The target is the bacterial K+ transport system NAD-binding component.

Target sequence: MDKEYVVIGLGRFGGSIVRELNALDMDVMAIDSNEARVNEYSDIATHAVVADTTDEAVMKSLGIRNFDHVIVAIGENIQSSTLTTLILKELGVKKVNSQSAK

Starting minibinder: MTVTFESSVAVVTKKEVRVWVLPQKNKDDKDEIVVIVTRRPKKPGTKVTVDVDSEGLKTTATGTLDKKGKVRFDVPVKNVKNFSGTVTVFD

Co-folded model of the target and the binder:
Amino acid sequence: MDKEYVVIGLGRFGGSIVRELNALDMDVMAIDSNEARVNEYSDIATHAVVADTTDEAVMKSLGIRNFDHVIVAIGENIQSSTLTTLILKELGVKKVNSQSAK
Amino acid sequence: MTVTFESSVAVVTKKEVRVWVLPQKNKDDKDEIVVIVTRRPKKPGTKVTVDVDSEGLKTTATGTLDKKGKVRFDVPVKNVKNFSGTVTVFD
């Protein structure tokens, strides 16, 4: 059973995913560009990181390609969501799920 | 139990233990790695040590698993692309 997840975007939808995964005893890396959002989840997620996920060099430095399960939950900026998803696929992440926050 | 890791792998799993190894800059803008160790089932209080070697810079750190079965180490490295290490979990 896969127990490692990355959640990008910590709005209402992404945050609910982080909480649910934590309640299921999954290990979760939570990522958002907004420091206050990251701080909100620093005690719930296994690791919480402030990062601009539309920057490929940043994504490489995080070692994101070594995670098999990445959920893109950037709900209100489709350009950022699309670019983040494209970068993840170019870096070789096998399972990328992109979901709108609603 | 011991788990080895190196700079080419960000997640290593061995039985009950998972080790995450993530690059980071500290407050002085110097390179380090974050080594996060989790265990399932949880055993809070379990002693964990990490030994890291990055191009001759050797660091040993000790901690204990918290109530979530997790412990974090921030470890200096000479090169975030060239290190290796060992996590020992005393379970």
């Amino acid at each position: 059973m896969d127990k490692e997840y990355v959640v990008i975007g910590l709005g209402r939808f992404g945050g609910s995913i982080v909480r649910e995964l934590n309640a299921l005893d999954m290990d979760v890396m939570a990522i958002d560009s907004n420091e206050a959002r990251v701080n909100e989840y620093s005690d719930i997620a296994t690791h919480a990181v402030v990062a601009d996920t539309t920057d490929e060099a940043v994504m490489k430095s995080l070692g994101i390609r070594n995670f098999d399960h990445v959920i893109v939950a950037i709900g209100e900026n489709i350009q950022s969501s699309t670019l983040t998803t494209l970068i993840l696929k170019e870096l070789g992440v096998k399972k990328v799920n992109s979901q709108s926050a609603k | 139990m011991t788990v080895t890791f190196e700079s080419s792998v960000a997640v290593v799993t061995k039985k009950e233990v998972r080790v995450w190894v993530l690059p980071q800059k500290n407050k002085d803008d110097k390179d380090e790695i974050v080594v996060i160790v989790t265990r399932r089932p949880k055993k809070p209080g379990t002693k964990v040590t990490v030994d890291v070697d990055s191009e001759g810079l050797k660091t040993t750190a000790t901690g204990t698993l918290d109530k979530k079965g997790k412990v974090r180490f921030d470890v200096p490295v000479k090169n975030v692309k060239n290190f290796s290490g060992t996590v020992t979990v005393f379970d």

All structures and binding outcomes here are computed predictions, not experimental measurements.

What does R18K/W20F/I36V/T38R do to the starting binder? Its Arg18 forms a salt bridge with target Glu4, while Trp20 lies against target Glu4, Asp27, Val28, Met29, Thr46, His47 and Phe67. Binder Ile36 contacts target His47, and Thr38 hydrogen-bonds to target Asp27.

Result: The modelled interface deteriorates sharply, leaving no reliable placement, so the start remains the parent sequence. Phenylalanine may be too small to cover tryptophan's broad patch, though any of the replacements could contribute.

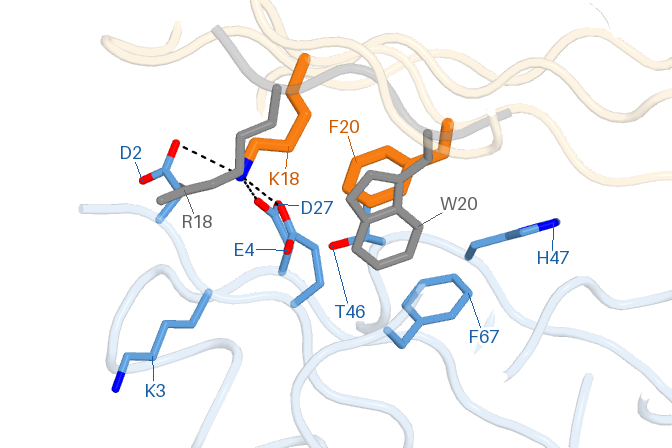
W20F and R18K near target Glu4, Asp27 and Phe67, with old side chains gray, new ones orange and target residues blue. These views use one predicted model apiece and draw its polar contacts as dashes; the discussion ignores those that don't recur across predictions.

How does V11I/K15G/R18K/T38K fare? Binder Val11 rests against target Glu4 and Phe67, and Lys15 sits in a loop with no lasting partner. Arg18 and Thr38, on neighboring strands, engage target Glu4 and Asp27 respectively.

Result: The predicted effect is positive, and this variant becomes the parent sequence. Ile11 keeps valine's contacts, Lys18 forms salt bridges with target Glu4 and Asp27, and Lys38 with target Asp25 and Asp27. Binder Arg40 shifts its salt bridge to target Asp25, Lys70 gains one with target Asp27, and Thr13 loses its hydrogen bond to target Glu4. Better charge pairing across this acidic patch may explain the gain.

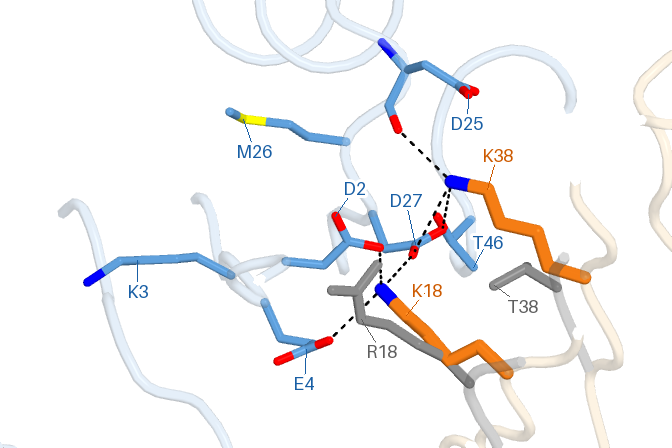
R18K and T38K beside target Glu4, Asp25 and Asp27.

What follows from W20F/Q24E/K38T/R72V? In the binder, Trp20 covers the target patch around Met29, and Lys38 pairs with target Asp25 and Asp27. Gln24 grazes target His47, to which Arg72 hydrogen-bonds.

Result: The calculation strongly disfavors this variant and cannot place it confidently. Shrinking the ring while removing positive charges near an acidic surface is a plausible cause.

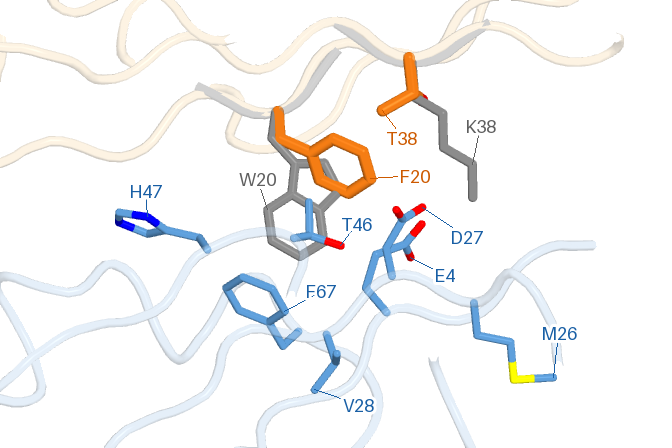
W20F and K38T overlaid on the parent's pose, near target Asp27, Thr46 and Phe67.

What happens with W20F/P23A/Q24E? All lie on one binder strand, where Trp20 is in broad contact with the target, Pro23 brushes target Ser61 and Gln24 brushes target His47.

Result: The predicted effect is strongly negative, with no dependable binding position. Because Pro23 and Gln24 touch so little, suspicion falls mainly on the loss of tryptophan.

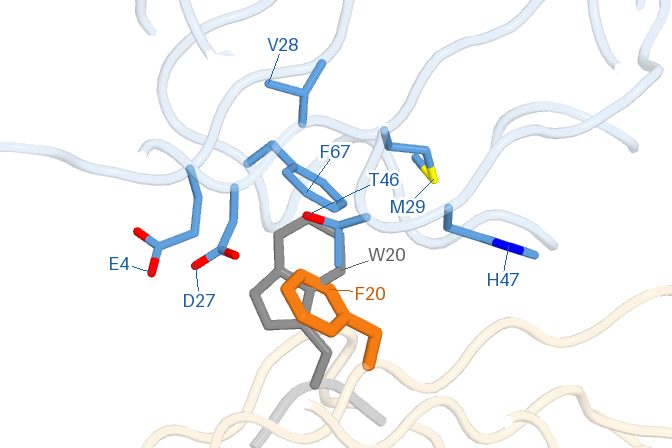
W20F among target Val28, Met29, Thr46 and Phe67.

How does the model respond to K18E/L22M/I36V/K38L? Binder Lys18 and Lys38 pair with the target's acidic patch of Glu4, Asp25 and Asp27. Leu22 leans on target His47 and Phe67, and Ile36 on target Thr46.

Result: The modelled interface deteriorates greatly, and its geometry becomes uncertain. Glu18 would face the target's carboxylates, probably turning attraction into repulsion.

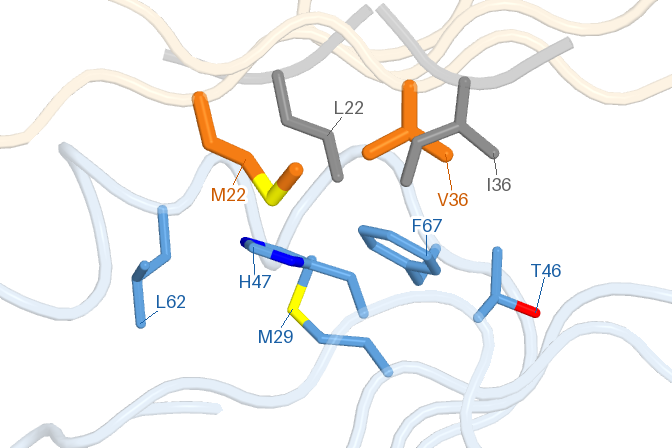
L22M and I36V near target Thr46, His47 and Phe67.

What about A10L/L22K/Q24S/K38S? Binder Ala10 touches target Asn66, Leu22 meets target His47 and Phe67, Gln24 skims that histidine, and Lys38 pairs with the target's aspartates.

Result: This variant is heavily disfavored by the calculation, and no trustworthy complex emerges. Lys22 would put a charge in largely nonpolar surroundings, where shedding its water may be costly.

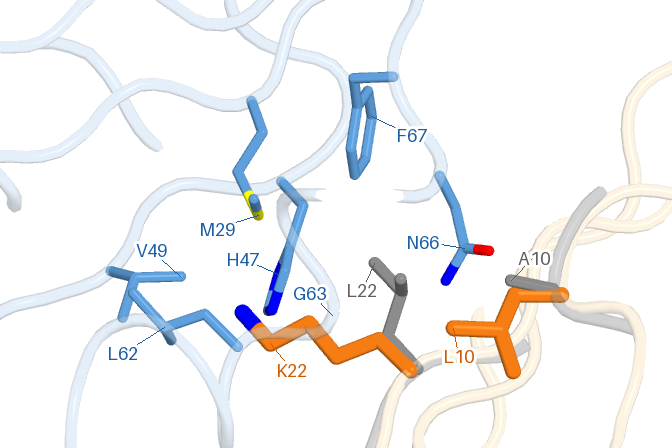
L22K and A10L overlaid on the parent's pose, near target His47, Leu62 and Asn66.

What does W20E/P23H/K38N/R40H bring? Binder Trp20 spans the patch around target Met29, Pro23 lightly touches target Ser61, and both Lys38 and the loop residue Arg40 form salt bridges with target Asp25.

Result: A large negative effect is predicted, without a settled arrangement. Glutamate likely sacrifices aromatic packing while adding negative charge beside target Glu4 and Asp27.

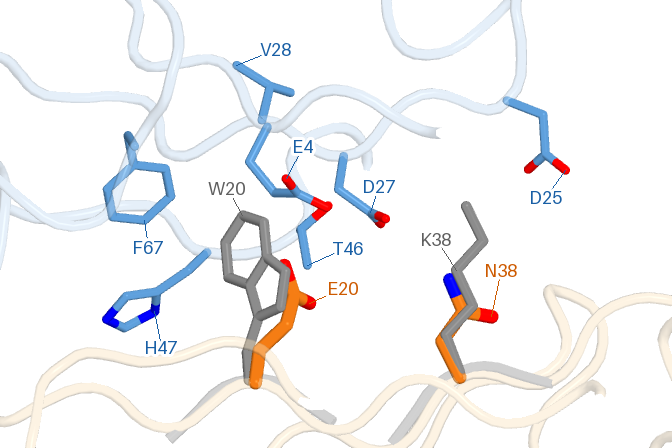
W20E and K38N overlaid on the parent's pose, near target Glu4, Asp25 and Asp27.

How does V9D/W20H/K25I/K38S compare with the parent sequence? Binder Val9 and Lys25 have no consistent partners, whereas Trp20 and Lys38 both engage target Asp27 and its surroundings.

Result: It is computed to be very unfavorable, and its contacts cannot be assigned. Histidine is aromatic, but perhaps too small and polar to stand in for tryptophan.

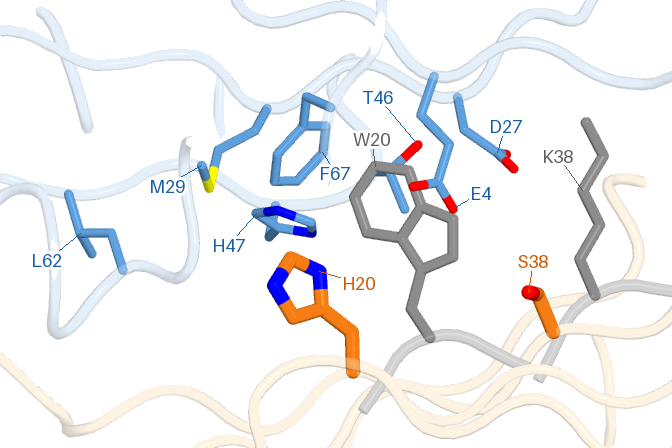
W20H and K38S near target Asp27, Met29 and His47.

What is the effect of K18R/W20F/K38T? The binder's two lysines pair with the acidic patch, next to where Trp20 meets target Val28, Met29 and Phe67.

Result: The modelled interface deteriorates severely, with no reliable docking. Arg18 and Thr38 both make contacts in the starting design, which points toward Phe20 as the likeliest problem.

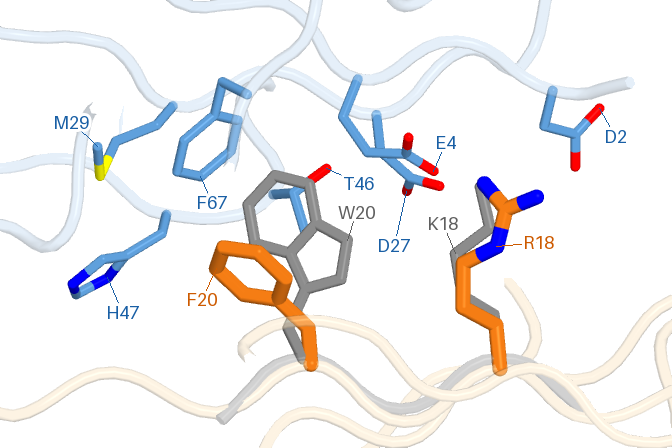
W20F and K18R overlaid on the parent's pose, near target Glu4, Met29 and Phe67.

What comes of I11R/K18Y/R40Y/R72H? Binder Ile11 sits against target Glu4 and Phe67, Lys18 and Arg40 form salt bridges with the acidic patch, and Arg72 hydrogen-bonds to target His47.

Result: The calculation strongly disfavors the variant and leaves its position unresolved. Keeping Trp20 appears insufficient when nearby salt bridges and a nonpolar side chain go together.

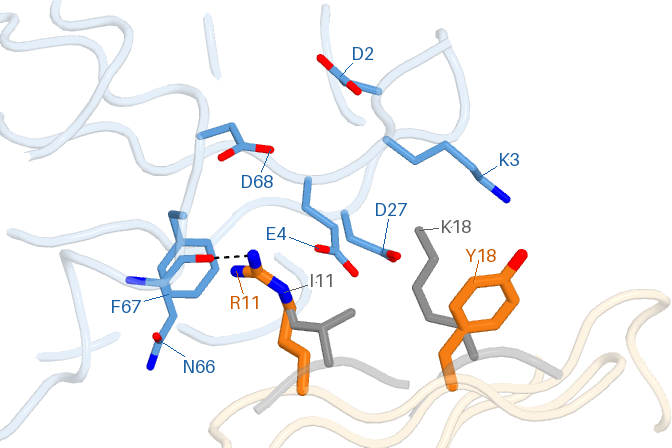
I11R and K18Y beside target Glu4, Asp27 and Phe67.

Where does I11V/K18G/K68F/R72K lead? Binder Ile11 contacts target Glu4 and Phe67, and Lys18 pairs with target Glu4 and Asp27. Lys68 hydrogen-bonds to the backbone of target Asp43, and Arg72 to target His47.

Result: The predicted effect is negative. Val11 keeps the same partners and Lys72 reaches the backbone of target Thr46, but Gly18 and Phe68 make no lasting contact. Losing the polar links at those two positions probably outweighs the extra contacts that binder Arg40 gains.

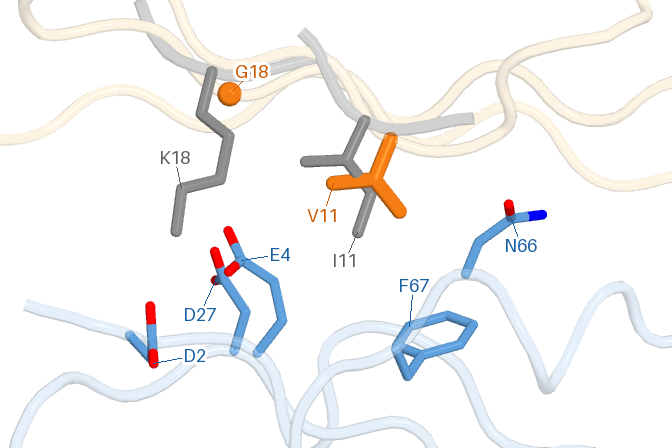
I11V and K18G near target Glu4, Asp27 and Phe67.

What happens under K18D/P23V/K38S? Both binder lysines pair with the target's acidic patch, while Pro23 just reaches target Ser61.

Result: The combination is computed to be highly unfavorable, yielding no credible bound arrangement. As with glutamate, an acid at binder position 18 probably repels target Glu4 and Asp27.

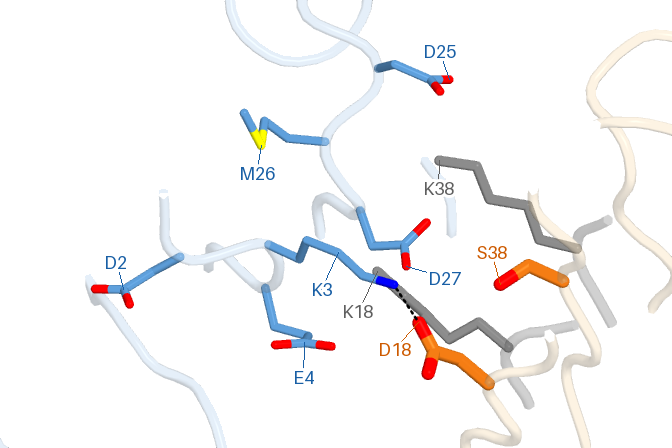
K18D and K38S beside target Glu4, Asp25 and Asp27.

How does L22I/P23A/Q24E/K38I turn out? Binder Leu22 contacts target His47 and Phe67, Pro23 and Gln24 graze target Ser61 and His47 respectively, and Lys38 pairs with target Asp25 and Asp27.

Result: The modelled interface improves, making this the parent sequence. Ile22 fits against target His47 and Leu62, Glu24 hydrogen-bonds to that histidine, and Ala23 makes only light contact. Ile38 rests on target Asp27 and Thr46, while binder Arg40 picks up a salt bridge to the same aspartate, perhaps compensating for the lysine. A charge at position 38 is thus dispensable here, and the tolerance of P23A/Q24E strengthens the case against their earlier companion, W20F.

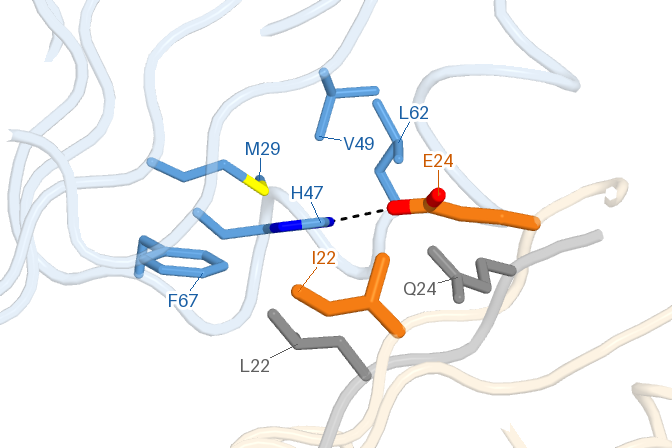
L22I and Q24E near target Met29, His47 and Leu62.

What does V12I/I33L/K81D change? Binder Val12 and Ile33 lie in strands and Lys81 in a loop, none in regular contact with the target.

Result: The variant is favored by the calculation and becomes the parent sequence. The new side chains also lack steady partners, but binder Val9 now touches target Gly63 and makes a backbone hydrogen bond to target Asn66, and the backbone of Ala23 bonds to that of target Ser61. Some contacts lapse, including the bridge from Lys18 to target Asp27. The binder may sit slightly differently, though the contacts do not explain how these replacements would cause that.

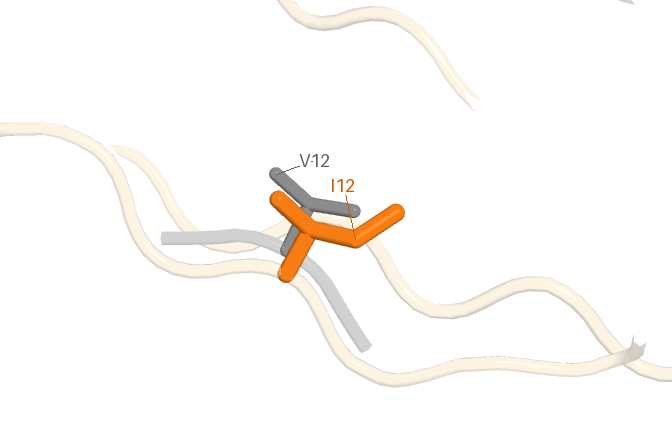
V12I, with no target residue close enough to draw.

What is predicted for I11V/W20Y/I22L/A23P? Binder Ile11 meets target Glu4, Asn66 and Phe67, Trp20 covers its broad patch, Ile22 contacts target His47 and Leu62, and Ala23 bonds to target Ser61.

Result: The predicted effect is strongly negative, and the binder finds no definite position. Three replacements restore starting residues, suggesting that tyrosine substitutes poorly for tryptophan. Proline also lacks a backbone amide hydrogen, which could disrupt the link to target Ser61.

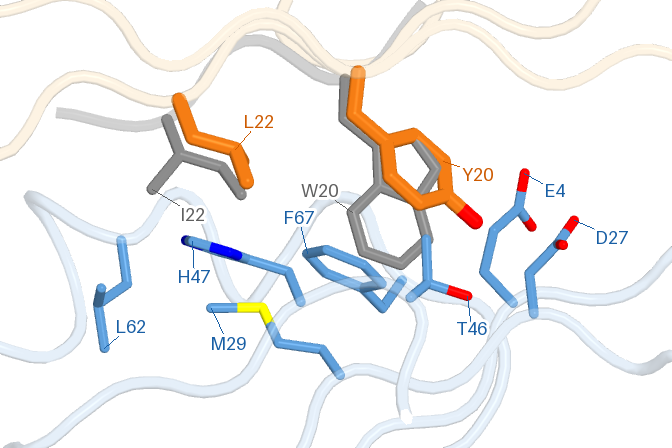
W20Y and I22L near target Met29, His47 and Phe67.

How does I22Y/A23V/E24K fare? Binder Ile22 and Glu24 both contact target His47 and Leu62, the glutamate hydrogen-bonding to the histidine, and Ala23 bonds to target Ser61.

Result: The modelled interface deteriorates markedly. Tyr22 contacts target Met29 and Leu62 and hydrogen-bonds to target His47, and Val23 keeps the backbone bond. However, Lys24 has no steady partner, and binder Ile11 and Arg40 lose packing against target Glu4 and Asp25 respectively. The missing glutamate, or displacement by the bulky tyrosine, may be responsible.

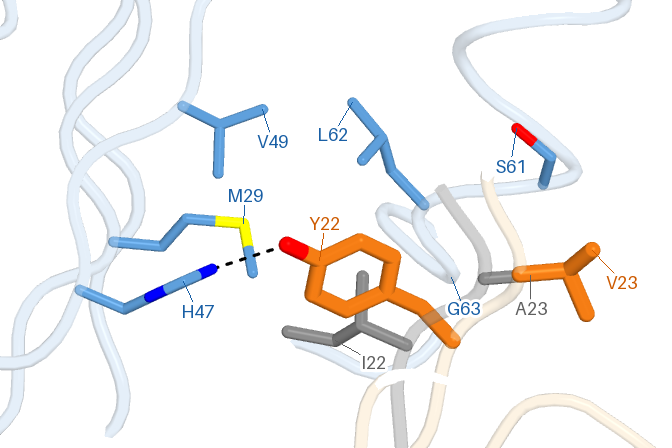
I22Y and A23V beside target Met29, His47, Ser61 and Leu62.

Which design comes out best overall? It carries V11I/V12I/K15G/R18K/L22I/P23A/Q24E/I33L/T38I/K81D, has a confidently modelled interface, and is computed to be far more favorable than the start.

Final sequence: MTVTFESSVAIITKGEVKVWVIAEKNKDDKDELVVIVIRRPKKPGTKVTVDVDSEGLKTTATGTLDKKGKVRFDVPVKNVDNFSGTVTVFD

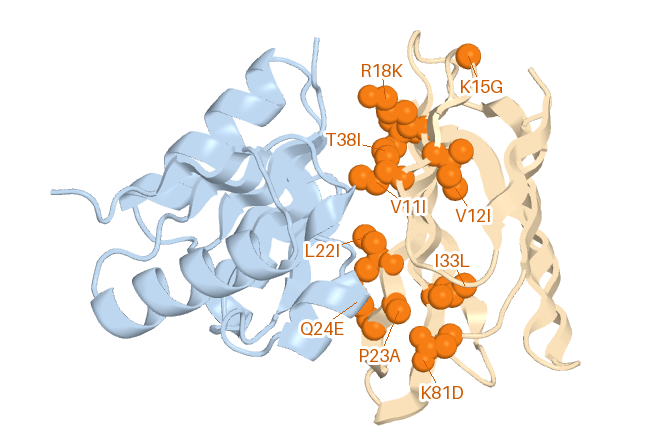
The final complex, with the target pale blue, the binder pale orange and side chains that differ from the start as orange spheres.

What does this target want from a binder? The predictions favor tryptophan at binder position 20, spread over the target surface around Met29, Thr46 and Phe67, with aliphatic side chains such as isoleucine at 11, 22, 36 and 38. They favor positive charges at 18, 40 and 70, facing target Glu4, Asp25 and Asp27. Hydrogen bonds complete the interface, from binder Glu24 and Arg72 to target His47, and from the backbones of Val9 and Ala23 to target Asn66 and Ser61.

The predictions disfavor every variant that replaces Trp20, even with another aromatic, as well as those that remove the positive charge at 18 or put lysine or tyrosine at 22. Because the replacements always come in groups, each of these preferences remains an inference.